# Changing an antibody against lachrymatory-factor synthase

The target is lachrymatory-factor synthase from Pooideae.

Target sequence: MEKVTQESEQQAWQGAVEALLPSTPAAAAWPHLASFCALHRYLSGVDVCERVAGEDGHPGCVRYVASRAAPAPGEEDQDQHEAAPAAIATWAREELLELDDAARRLSYAVVGSNMGFGRYVATMMVVEEETEAAGCKLVWEFECEPVQGWSRDGLVGYLETTVKSMAARIVEAAAD

Starting antibody Fv, numbered sequentially along each chain: VH: QVQLVQSGAEVKKPGSSVKVSCKASGYTIRTVAMHWVRQAPGQGLEWIGYIAAFNDFTEYNQKFKDKATITADESTNTAYMELSSLRSEDTAVYYCARLRGKDNYWGQGTLVTVSS VL: DIQMTQSPSTLSASVGDRVTITCSASSSVYKLHWYQQKPGKAPKLLIYTASKLQSGVPARFSGSGSGTEFTLTISSLQPDDFATYYCHQSDSSSRTFGQGTKVEVK

Structure prediction before any mutation:
């Protein structure tokens, strides 16, 4: 059942994006997506992914995900010491709501952010194609309040780019 | 049996463009991303971008986003990289590569020299 | 972007030496790879995912490390090992290489 029609100020957004993982069995792809606190391995533009609450892989786990600003010009800190991290530009805290290995599905909510998110829930799945040899696909569904500073089409475009980038990285990782 | 064979060396004038080809054999290019990497004389390796033909998707290093255009022709099993508005600092060897952990194959490289 | 810093930039060594090259990342990296390159040749993969030895690579090569610090070790340097070595991360969108370490005859 669709969400109740809202008054003008609470138009819910919802949608789904997907990407192909050719020649990658769903069973080989799913462990990579299910590694909730290792998102930075698979998501273009995420520089930091750290567990900040709960147990990895269990509901209630919260991951901190962040992207760093362009590298600072400071050279002296990096000449004689370990590299200094660039400043955080964007961040989100995301809480795992459900992880179902048998269904190859997980869902999470944004619980904090500097990116304009209010209520945001996503469901991500790995779905087998007609045959296992044909591979699988990654499906990313979302439902949210309008994101401050974005259009719905802008968010969908961002998610389309992101899911295709994730798919490419998972295909590469599954070959190991 | 996987082989990546690139087009020959090019000498170009500043301001022109060049299109480097990378013909794959032993697999179908739509199934695995094809990467491009460059190496200026005496310098290290720089990742340029890739094409994942299976999702009609390209991704670029921000440094090269306005310089390089990566495409694929699945009918000839060939990837291409076009460099525009060439400058002398674009002189480099350009490689195509399949970079999938242990699944790792490189073309022989294509020297592009930009000089007047 | 994840910055990859190799140390040293140049290393003079003799056949039989134990050689250690380090790679530091500005953020945590999982998919870290080591390549060998000789003049006029394409890079050759030695180690993938920090510590896994590629098929056909001599056992004197090994990789270790995790998080932000990684090491390539050549246990007993051979004449064929004089080359430039690169670390490479493929985790993030930056997909960066280290600046390289040239291993030269002492």
């Amino acid at each position: 059942m669709e969400k109740v029609t809202q008054e003008s100020e609470q138009q819910a957004w919802q949608g789904a994006v997907e990407a192909l993982l050719p020649s990658t069995p769903a069973a080989a792809a799913w462990p990579h997506l299910a590694s909730f606190c290792a998102l930075h391995r698979y998501l273009s533009g995420v520089d930091v992914c750290e567990r900040v609450a709960g147990e990895d892989g269990h509901p209630g786990c919260v991951r901190y995900v962040a992207s760093r600003a362009a590298p600072a010009p400071g050279e002296e800190d990096q000449d004689q010491h370990e590299a200094a991290p660039a400043a955080i530009a964007t961040w989100a805290r995301e809480e795992l709501l459900e992880l179902d290995d048998a269904a190859r599905r997980l869902s999470y909510a944004v619980v904090g952010s500097n990116m304009g998110f209010g209520r945001y829930v996503a469901t991500m799945m790995v779905v087998e194609e007609e045959t296992e040899a044909a591979g699988c696909k990654l499906v990313w569904e979302f439902e949210c309040e309008p994101v401050q500073g974005w259009s719905r089409d802008g968010l969908v475009g961002y998610l389309e780019t992101t899911v295709k980038s994730m798919a490419a990285r998972i295909v590469e990782a599954a070959a190991d | 049996q996987v082989q990546l064979v690139q087009s020959g060396a090019e000498v170009k004038k500043p301001g022109s463009s060049v299109k480097v080809s990378c013909k794959a054999s032993g697999y179908t290019i739509r199934t695995v991303a094809m990467h491009w990497v460059r190496q200026a004389p005496g310098q290290g390796l720089e990742w340029i971008g890739y094409i994942a033909a299976f999702n009609d998707f390209t991704e670029y290093n921000q440094k090269f986003k306005d310089k390089a255009t990566i495409t694929a022709d699945e009918s000839t099993n060939t990837a291409y990289m076009e460099l525009s508005s060439l400058r002398s600092e674009d002189t480099a060897v350009y490689y195509c590569a399949r970079l999938r952990g242990k699944d790792n194959y490189w073309g022989q490289g294509t020297l592009v020299t930009v000089s007047s | 972007d994840i910055q990859m810093t190799q140390s040293p930039s140049t290393l003079s060594a003799s056949v039989g030496d134990r050689v250690t090259i380090t790679c530091s990342a500005s953020s945590s990296v999982y998919k870290l790879h080591w390549y060998q390159q000789k003049p006029g040749k394409a890079p050759k993969l030695l180690i993938y995912t920090a510590s896994k030895l590629q098929s056909g690579v001599p056992a004197r090569f090994s990789g270790s490390g995790s998080g932000t610090e990684f090491t390539l070790t050549i246990s007993s340097l051979q004449p064929d090992d004089f080359a430039t070595y690169y670390c490479h991360q493929s985790d993030s969108s930056s997909r960066t290489f280290g600046q390289g370490t040239k291993v030269e005859v002492k």

Every structure and binding outcome described here is a computational prediction, not a measurement.

## Design 1

The changes are heavy-chain R30E+Y50H+N55R. R30 grazes target P22, and Y50 rests on target A168. N55 lies against target A19, L20 and K164, hydrogen-bonding to the L20 backbone and, through its own backbone, to K164.

What this design does to predicted binding, relative to the start, is reduce it sharply. No reliable pose emerges. Arginine may be too bulky and too positive beside target K164. The start remains the working design.

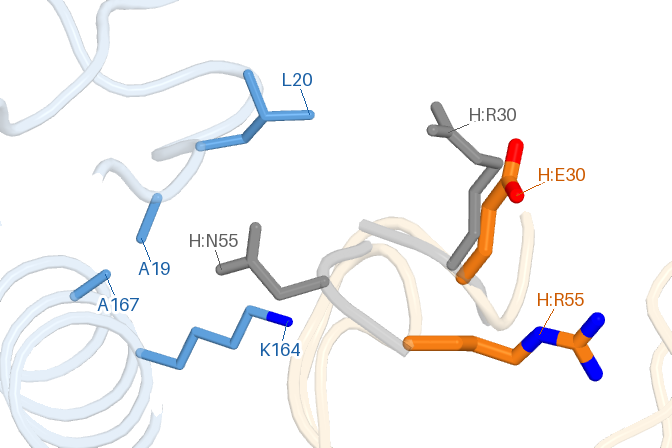
Heavy-chain N55R and R30E laid onto the earlier pose near target A19, L20 and K164, with old side chains gray, new ones orange and target residues blue. These views use one predicted model apiece and draw its polar contacts as dashes; the text goes by what most predictions agree on, which may be fewer bonds.

## Design 2

Next comes heavy-chain H35M+K102Y with light-chain R95D. H35 hydrogen-bonds to target E172, and K102 brushes target A175 and D176. R95 forms a salt bridge with E172 while sitting near the like-charged target R169.

Predicted affinity falls steeply against the working design, and the binding position becomes uncertain. A plausible cause is that target E172 loses two polar partners and gains a negative neighbor.

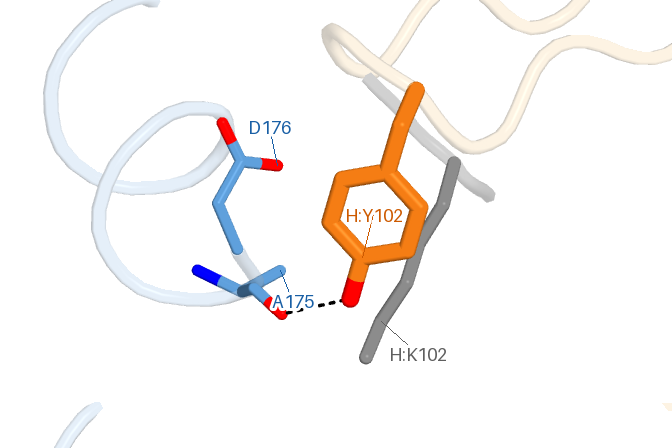
Heavy-chain K102Y near target A175 and D176.

## Design 3

This design combines heavy-chain F54L+N55S with light-chain Y30F. F54 covers target P22 and A168, N55 bonds to target L20 and K164, and Y30 leans on target R41.

The computed verdict is strongly detrimental. With no dependable pose, the cause is unclear, though shrinking two adjacent CDR-H2 residues could leave that loop poorly seated.

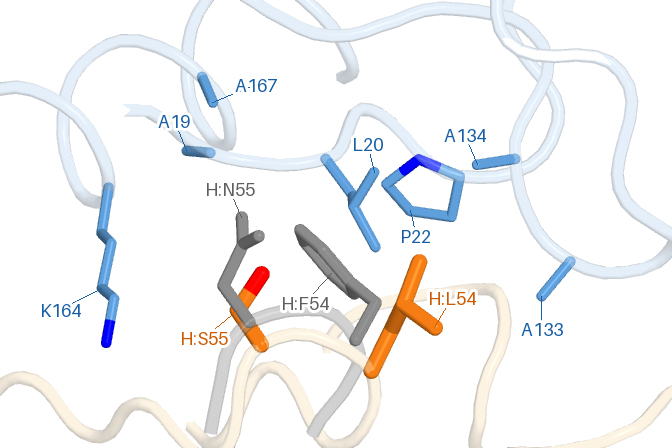
Heavy-chain F54L and N55S near target L20, P22 and K164.

## Design 4

Here heavy-chain E59S joins light-chain Y30W+S92N. E59 hydrogen-bonds to target S44 and S165 and forms a salt bridge with target R169. Y30 touches target R41, and the S92 backbone bonds to R169.

The effect on predicted binding is essentially nothing, so the working design stays. S59 makes no lasting contact and N92 only grazes R169, but W30 spreads across target H32, R41 and Y42. The larger ring may offset the lost polar bonds.

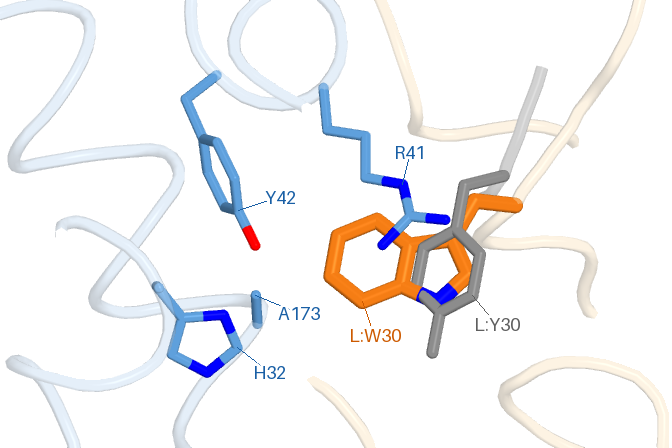
Light-chain Y30W near target H32, R41 and Y42.

## Design 5

The changes are heavy-chain A33R+F54M+L99E. A33 and L99 both sit at the edge of contact with target E172, while F54 covers target P22 and A168.

Modelled affinity drops far below that of the working design, with no convincing pose. Arginine might seem a natural partner for E172, but it may not fit where alanine sat, and E99 could repel that same carboxylate.

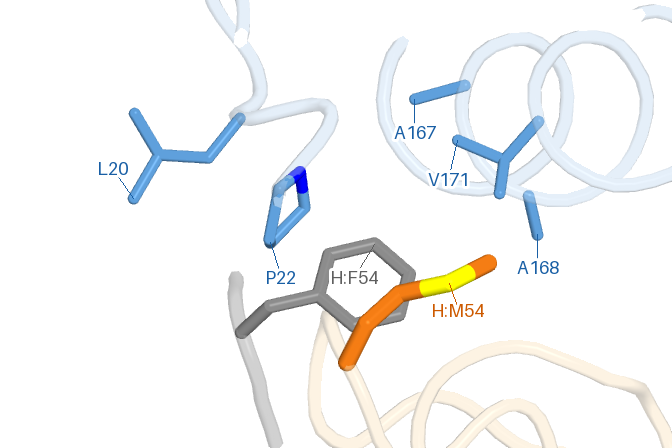
Heavy-chain F54M near target P22, A168 and V171.

## Design 6

Heavy-chain F54D+F57Q comes with light-chain R95H. F54 lies on target P22 and A168, F57 lies along target T161, K164 and S165, and R95 pairs with target E172.

The prediction rates this design as highly detrimental and cannot place it reliably. Polar side chains probably cover the target's nonpolar surfaces less well than two phenyl rings, and histidine is a shorter, mostly neutral substitute for arginine.

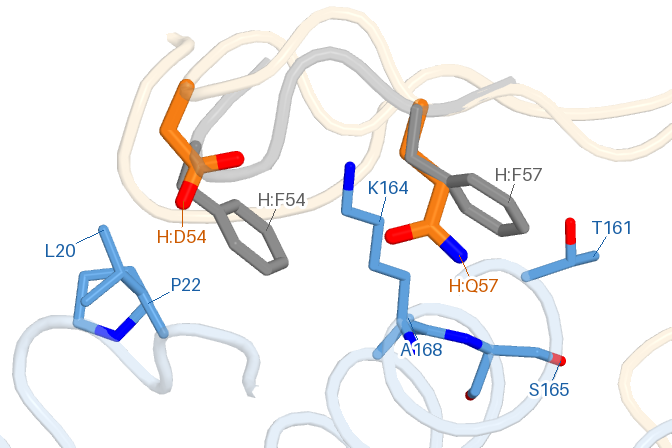
Heavy-chain F54D and F57Q laid onto the earlier pose near target P22, K164, S165 and A168.

## Design 7

This design pairs heavy-chain F57L with light-chain Q54A+S93F. F57 spans target T161, K164 and S165, Q54 has no stable contact, and S93 touches target S44.

These changes reduce predicted binding relative to the working design. L57 reaches only K164 and S165, F93 still touches S44, and A54 stays clear. Heavy-chain E59 also loses its salt bridge to target R169. Leucine may cover this helix less well than a flat ring.

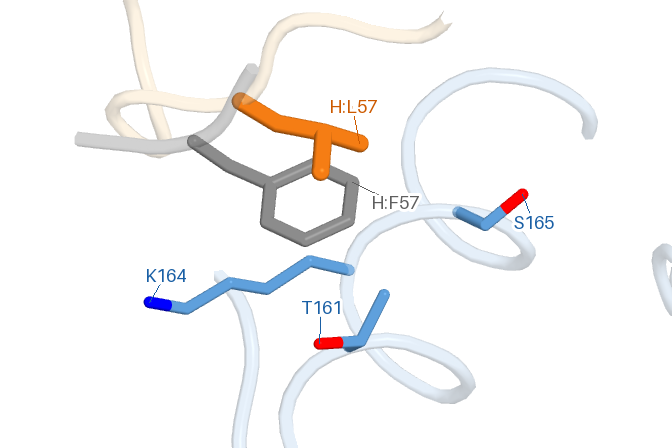
Heavy-chain F57L near target T161, K164 and S165.

## Design 8

Heavy-chain R100K accompanies light-chain D91E+S93E. R100 lies across target V171, E172 and A175, the D91 backbone bonds to target R169, and S93 touches target S44.

Predicted affinity stays level, and the working design is retained. K100 keeps V171 and A175 but leaves E172. E91 keeps the backbone bond and adds contact with target R41, while E93 still meets S44. Preserving charge at 100 and 91 probably helps make this an even trade.

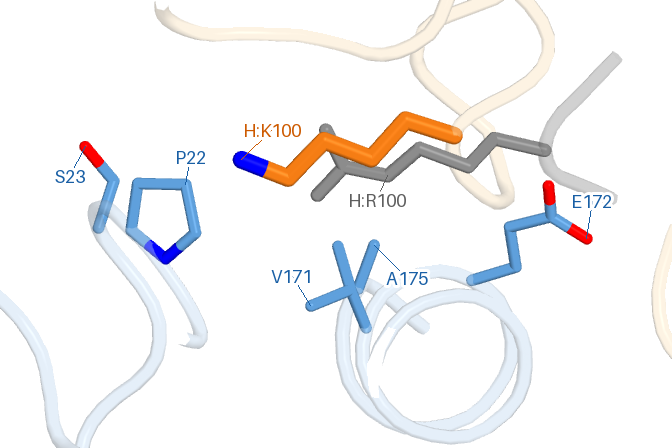
Heavy-chain R100K near target V171, E172 and A175.

## Design 9

The changes are heavy-chain Y50W+N55I+F57S, all in CDR-H2. Y50 rests on target A168, N55 bonds to target L20 and K164, and F57 lies along the target helix from T161 to S165.

The computed verdict is severely detrimental. In a shifted pose, W50 meets target A168 and E172, I55 meets K164 and A168, and S57 loses touch. Heavy-chain A33 and F54 gain contacts, but heavy-chain E59 and light-chain D91 lose hydrogen bonds. The gains apparently cannot repay these losses and the missing ring at 57.

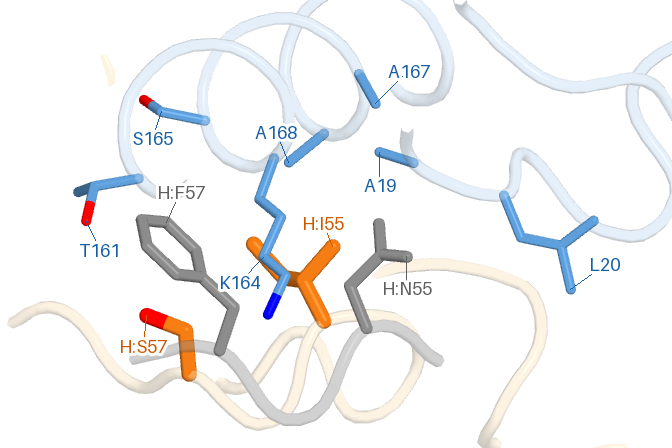
Heavy-chain N55I and F57S near target L20, K164, S165 and A168.

## Design 10

Heavy-chain F54L+F57L is combined with light-chain S92Q. The phenylalanines cover target P22, A168, T161, K164 and S165 between them, and the S92 backbone bonds to target R169.

The design greatly reduces modelled binding. L54 touches target L20 and P22 but not A168, L57 gives up T161, and Q92 bonds instead to the target V46 backbone. Heavy-chain E59 loses its bonds to target S44 and R169. Hydrophobicity alone seems insufficient at 54 and 57, where ring shape may matter.

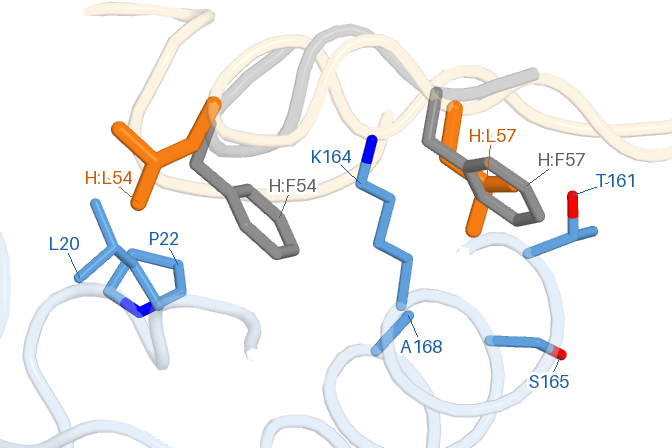
Heavy-chain F54L and F57L near target L20, P22, K164 and S165.

## Design 11

Heavy-chain F57Q joins light-chain S27H+R95E. F57 lies on target T161, K164 and S165, S27 skims target D47 and R68, and R95 pairs with target E172.

Expected affinity falls a long way, and no trustworthy pose is found. As in design 6, losing both the ring at 57 and the positive charge at 95 is a likely explanation.

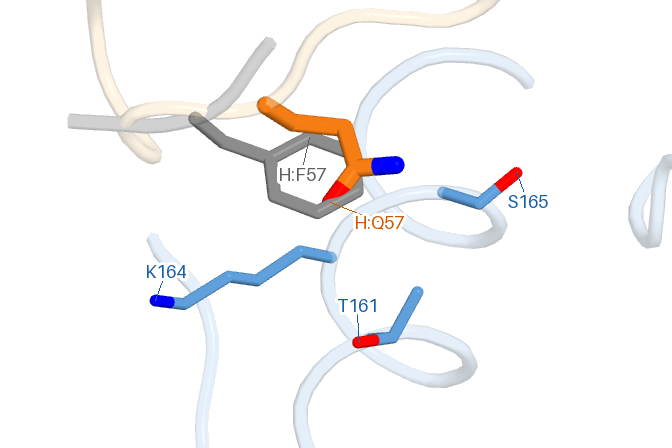
Heavy-chain F57Q near target T161, K164 and S165.

## Design 12

The changes are heavy-chain N55D+K102S and light-chain R95E. N55 bonds to target L20 and K164, K102 brushes target A175 and D176, and R95 sits between target R169 and E172.

The predicted verdict is markedly detrimental. D55 preserves the asparagine's contacts, and S102 grazes D176. E95 gains a salt bridge to R169 but faces the like charge of E172, while heavy-chain E59 and light-chain D91 lose their bonds to R169. The new bridge may simply displace existing partners.

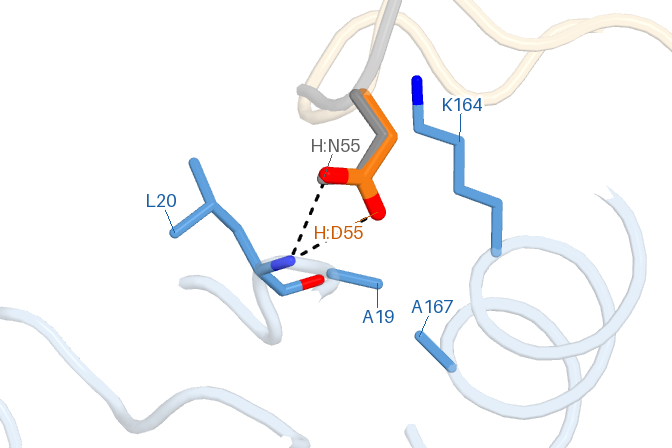
Heavy-chain N55D near target A19, L20 and K164.

## Design 13

Heavy-chain H35Y+N55V comes with light-chain Y30F. H35 bonds to target E172, N55 bonds to target L20 and K164, and Y30 leans on target R41.

Together they cut predicted binding heavily. Y35 still bonds to E172 and F30 still touches R41, while V55 meets target A19 and K164 without hydrogen bonds. Heavy-chain F54 gains contacts, but heavy-chain Y50 leaves target A168 and E59 loses target S165. The larger tyrosine at 35 may disturb its neighbors, though the contacts do not settle the cause.

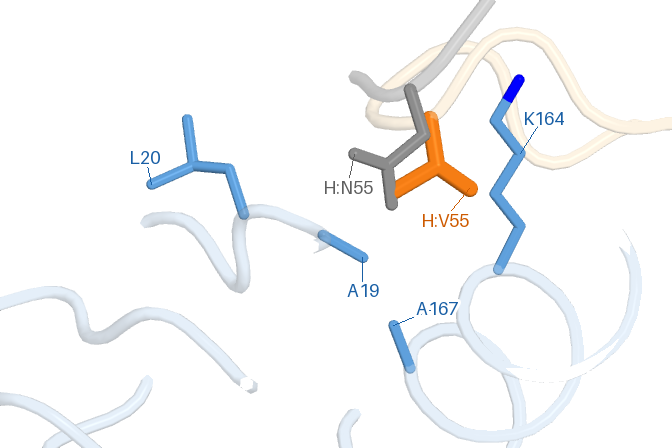
Heavy-chain N55V near target A19, L20 and K164.

## Design 14

This design combines heavy-chain F57Y with light-chain Y30F+S92P. F57 spans target T161, K164 and S165, Y30 touches target R41, and the S92 backbone bonds to target R169.

Predicted affinity rises, and this becomes the working design. The pose shifts, with Y57 on target S165 and A168, F30 on target R41 and A173, and P92 against target R41, Y42 and R169. Heavy-chain A33 gains a backbone bond to target E172, and heavy-chain F54 reaches target V171. Heavy-chain N55 leaves target A19 and L20, and E59 leaves target S44.

Proline may both stiffen CDR-L3 and broaden its contact, but no single change can claim the credit.

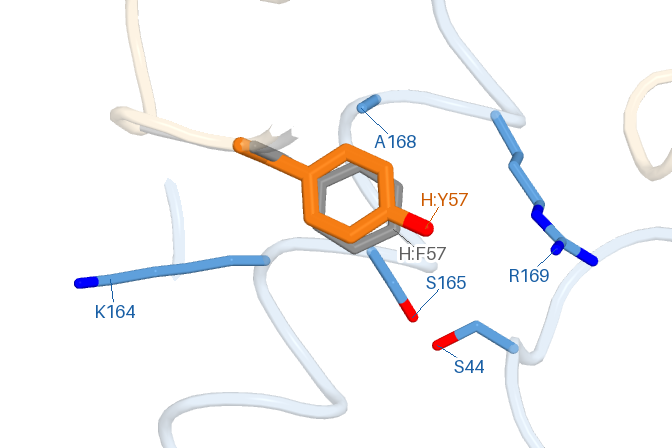
Heavy-chain F57Y near target S165, A168 and R169, with the old binder laid onto the new pose.

## Design 15

The changes are heavy-chain Y50A+N55H and light-chain R95S. In the current pose, Y50 grazes target A168 and R169, N55 rests on target K164, and R95 only brushes target E172.

The computed verdict against the new working design is detrimental. H55 bonds to the target L20 backbone and touches target P22, K164, A167 and A168. However, A50 and S95 lose touch, and heavy-chain F54 slides from target A168 and V171 toward L20. The large residues at 50 and 95 may support the interface despite their light contact.

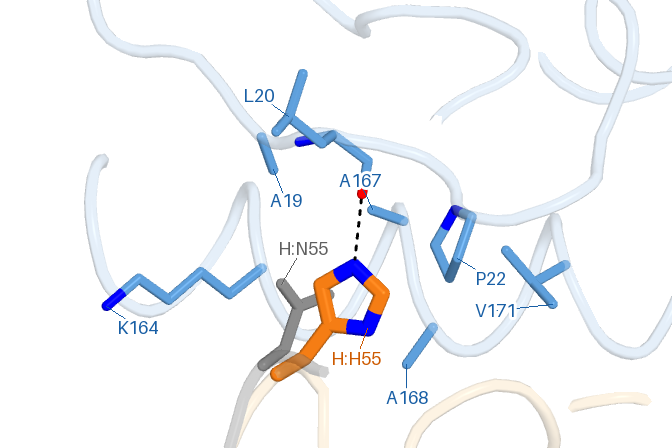
Heavy-chain N55H near target L20, P22, K164 and A168.

## Design 16

Heavy-chain T28S+N55V accompanies light-chain S93A. T28 has no stable contact, N55 rests on target K164, and S93 now touches target R41.

These changes improve predicted binding, and all three enter the working design. S28 stays clear, V55 rests on K164, and A93 skims target H40, R41 and R169. The gains appear elsewhere, as heavy-chain Y50 meets target E172, heavy-chain A52 meets target A168, and light-chain K31 bonds to the target A173 backbone.

N55V also appeared in design 13, with different partners. It may cost less here because the asparagine's hydrogen bonds are already gone.

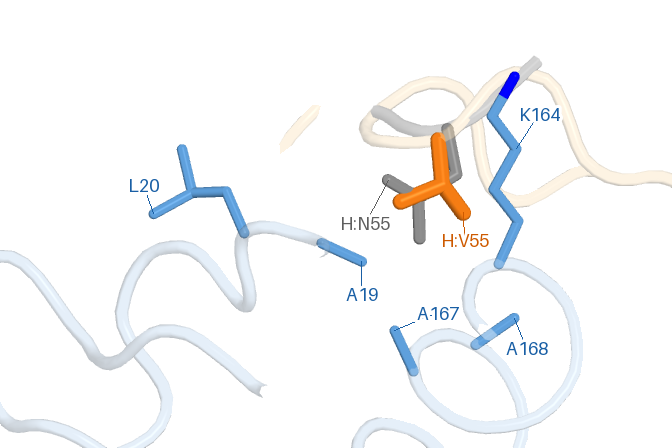
Heavy-chain N55V near target K164, A167 and A168.

## Design 17

Heavy-chain Y50R+Y57F joins light-chain P92V. Y50 lies on target E172, Y57 on target K164, S165 and A168, and P92 on target R41, Y42 and R169.

Modelled affinity falls far below that of the working design. R50 forms a salt bridge with E172 but approaches the positive R169. F57 loses A168, and V92 trades the proline's packing for target H40 and a backbone bond to R169. Other hydrogen bonds appear, yet heavy-chain A33 leaves E172 and A52 leaves A168. The added polar bonds seem a poor exchange for close fit.

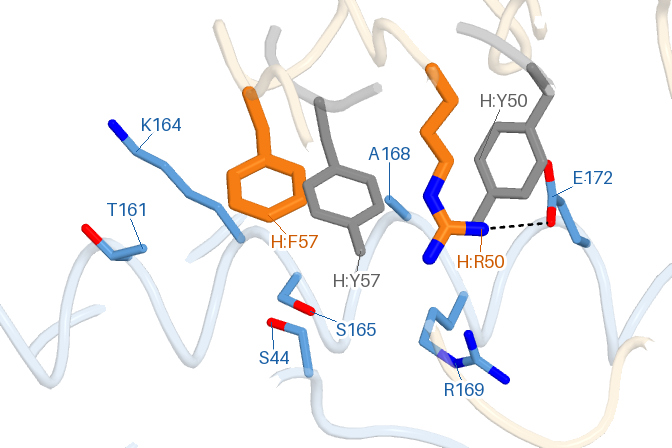
Heavy-chain Y57F and Y50R near target A168, R169 and E172.

## What the predictions favor

Design 16 is the best overall, with a confidently modelled interface and far better predicted binding than the start. It carries heavy-chain T28S+N55V+F57Y and light-chain Y30F+S92P+S93A.

Final sequence: VH: QVQLVQSGAEVKKPGSSVKVSCKASGYSIRTVAMHWVRQAPGQGLEWIGYIAAFVDYTEYNQKFKDKATITADESTNTAYMELSSLRSEDTAVYYCARLRGKDNYWGQGTLVTVSS VL: DIQMTQSPSTLSASVGDRVTITCSASSSVFKLHWYQQKPGKAPKLLIYTASKLQSGVPARFSGSGSGTEFTLTISSLQPDDFATYYCHQSDPASRTFGQGTKVEVK

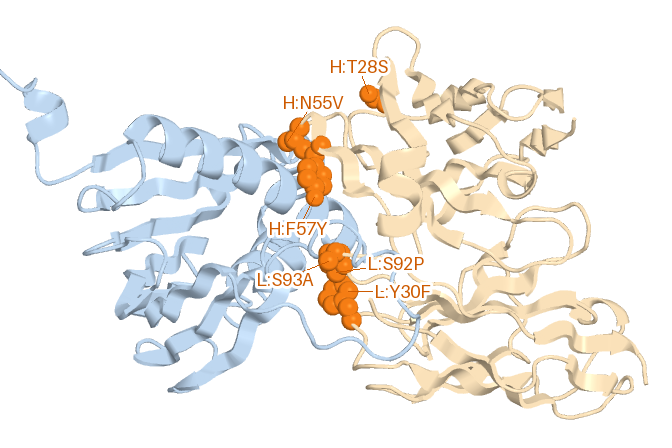
The final complex, with the target pale blue, the binder pale orange and side chains that differ from the start as orange spheres.

Changes always came in groups, so preferences at single positions are inferences. The predictions favor aromatic rings at heavy-chain 50, 54 and 57, covering target P22 and the helix face from K164 to E172, with a compact valine accepted at 55. Target E172 is best served by heavy-chain H35, a long positive residue at 100 and the backbone of a small A33. Heavy-chain E59 pairs with target R169, although it appears replaceable.

On the light chain, the models favor an aromatic residue at 30, an acid at 91 and proline at 92 around target R41, with alanine beside them at 93. Light-chain K31 and T49 supply polar partners for target D176.

The predictions argue against removing the heavy-chain rings, or replacing light-chain R95 despite its slight final contact. They also discourage adding charges between target R169 and E172, where a side chain that attracts one can repel the other.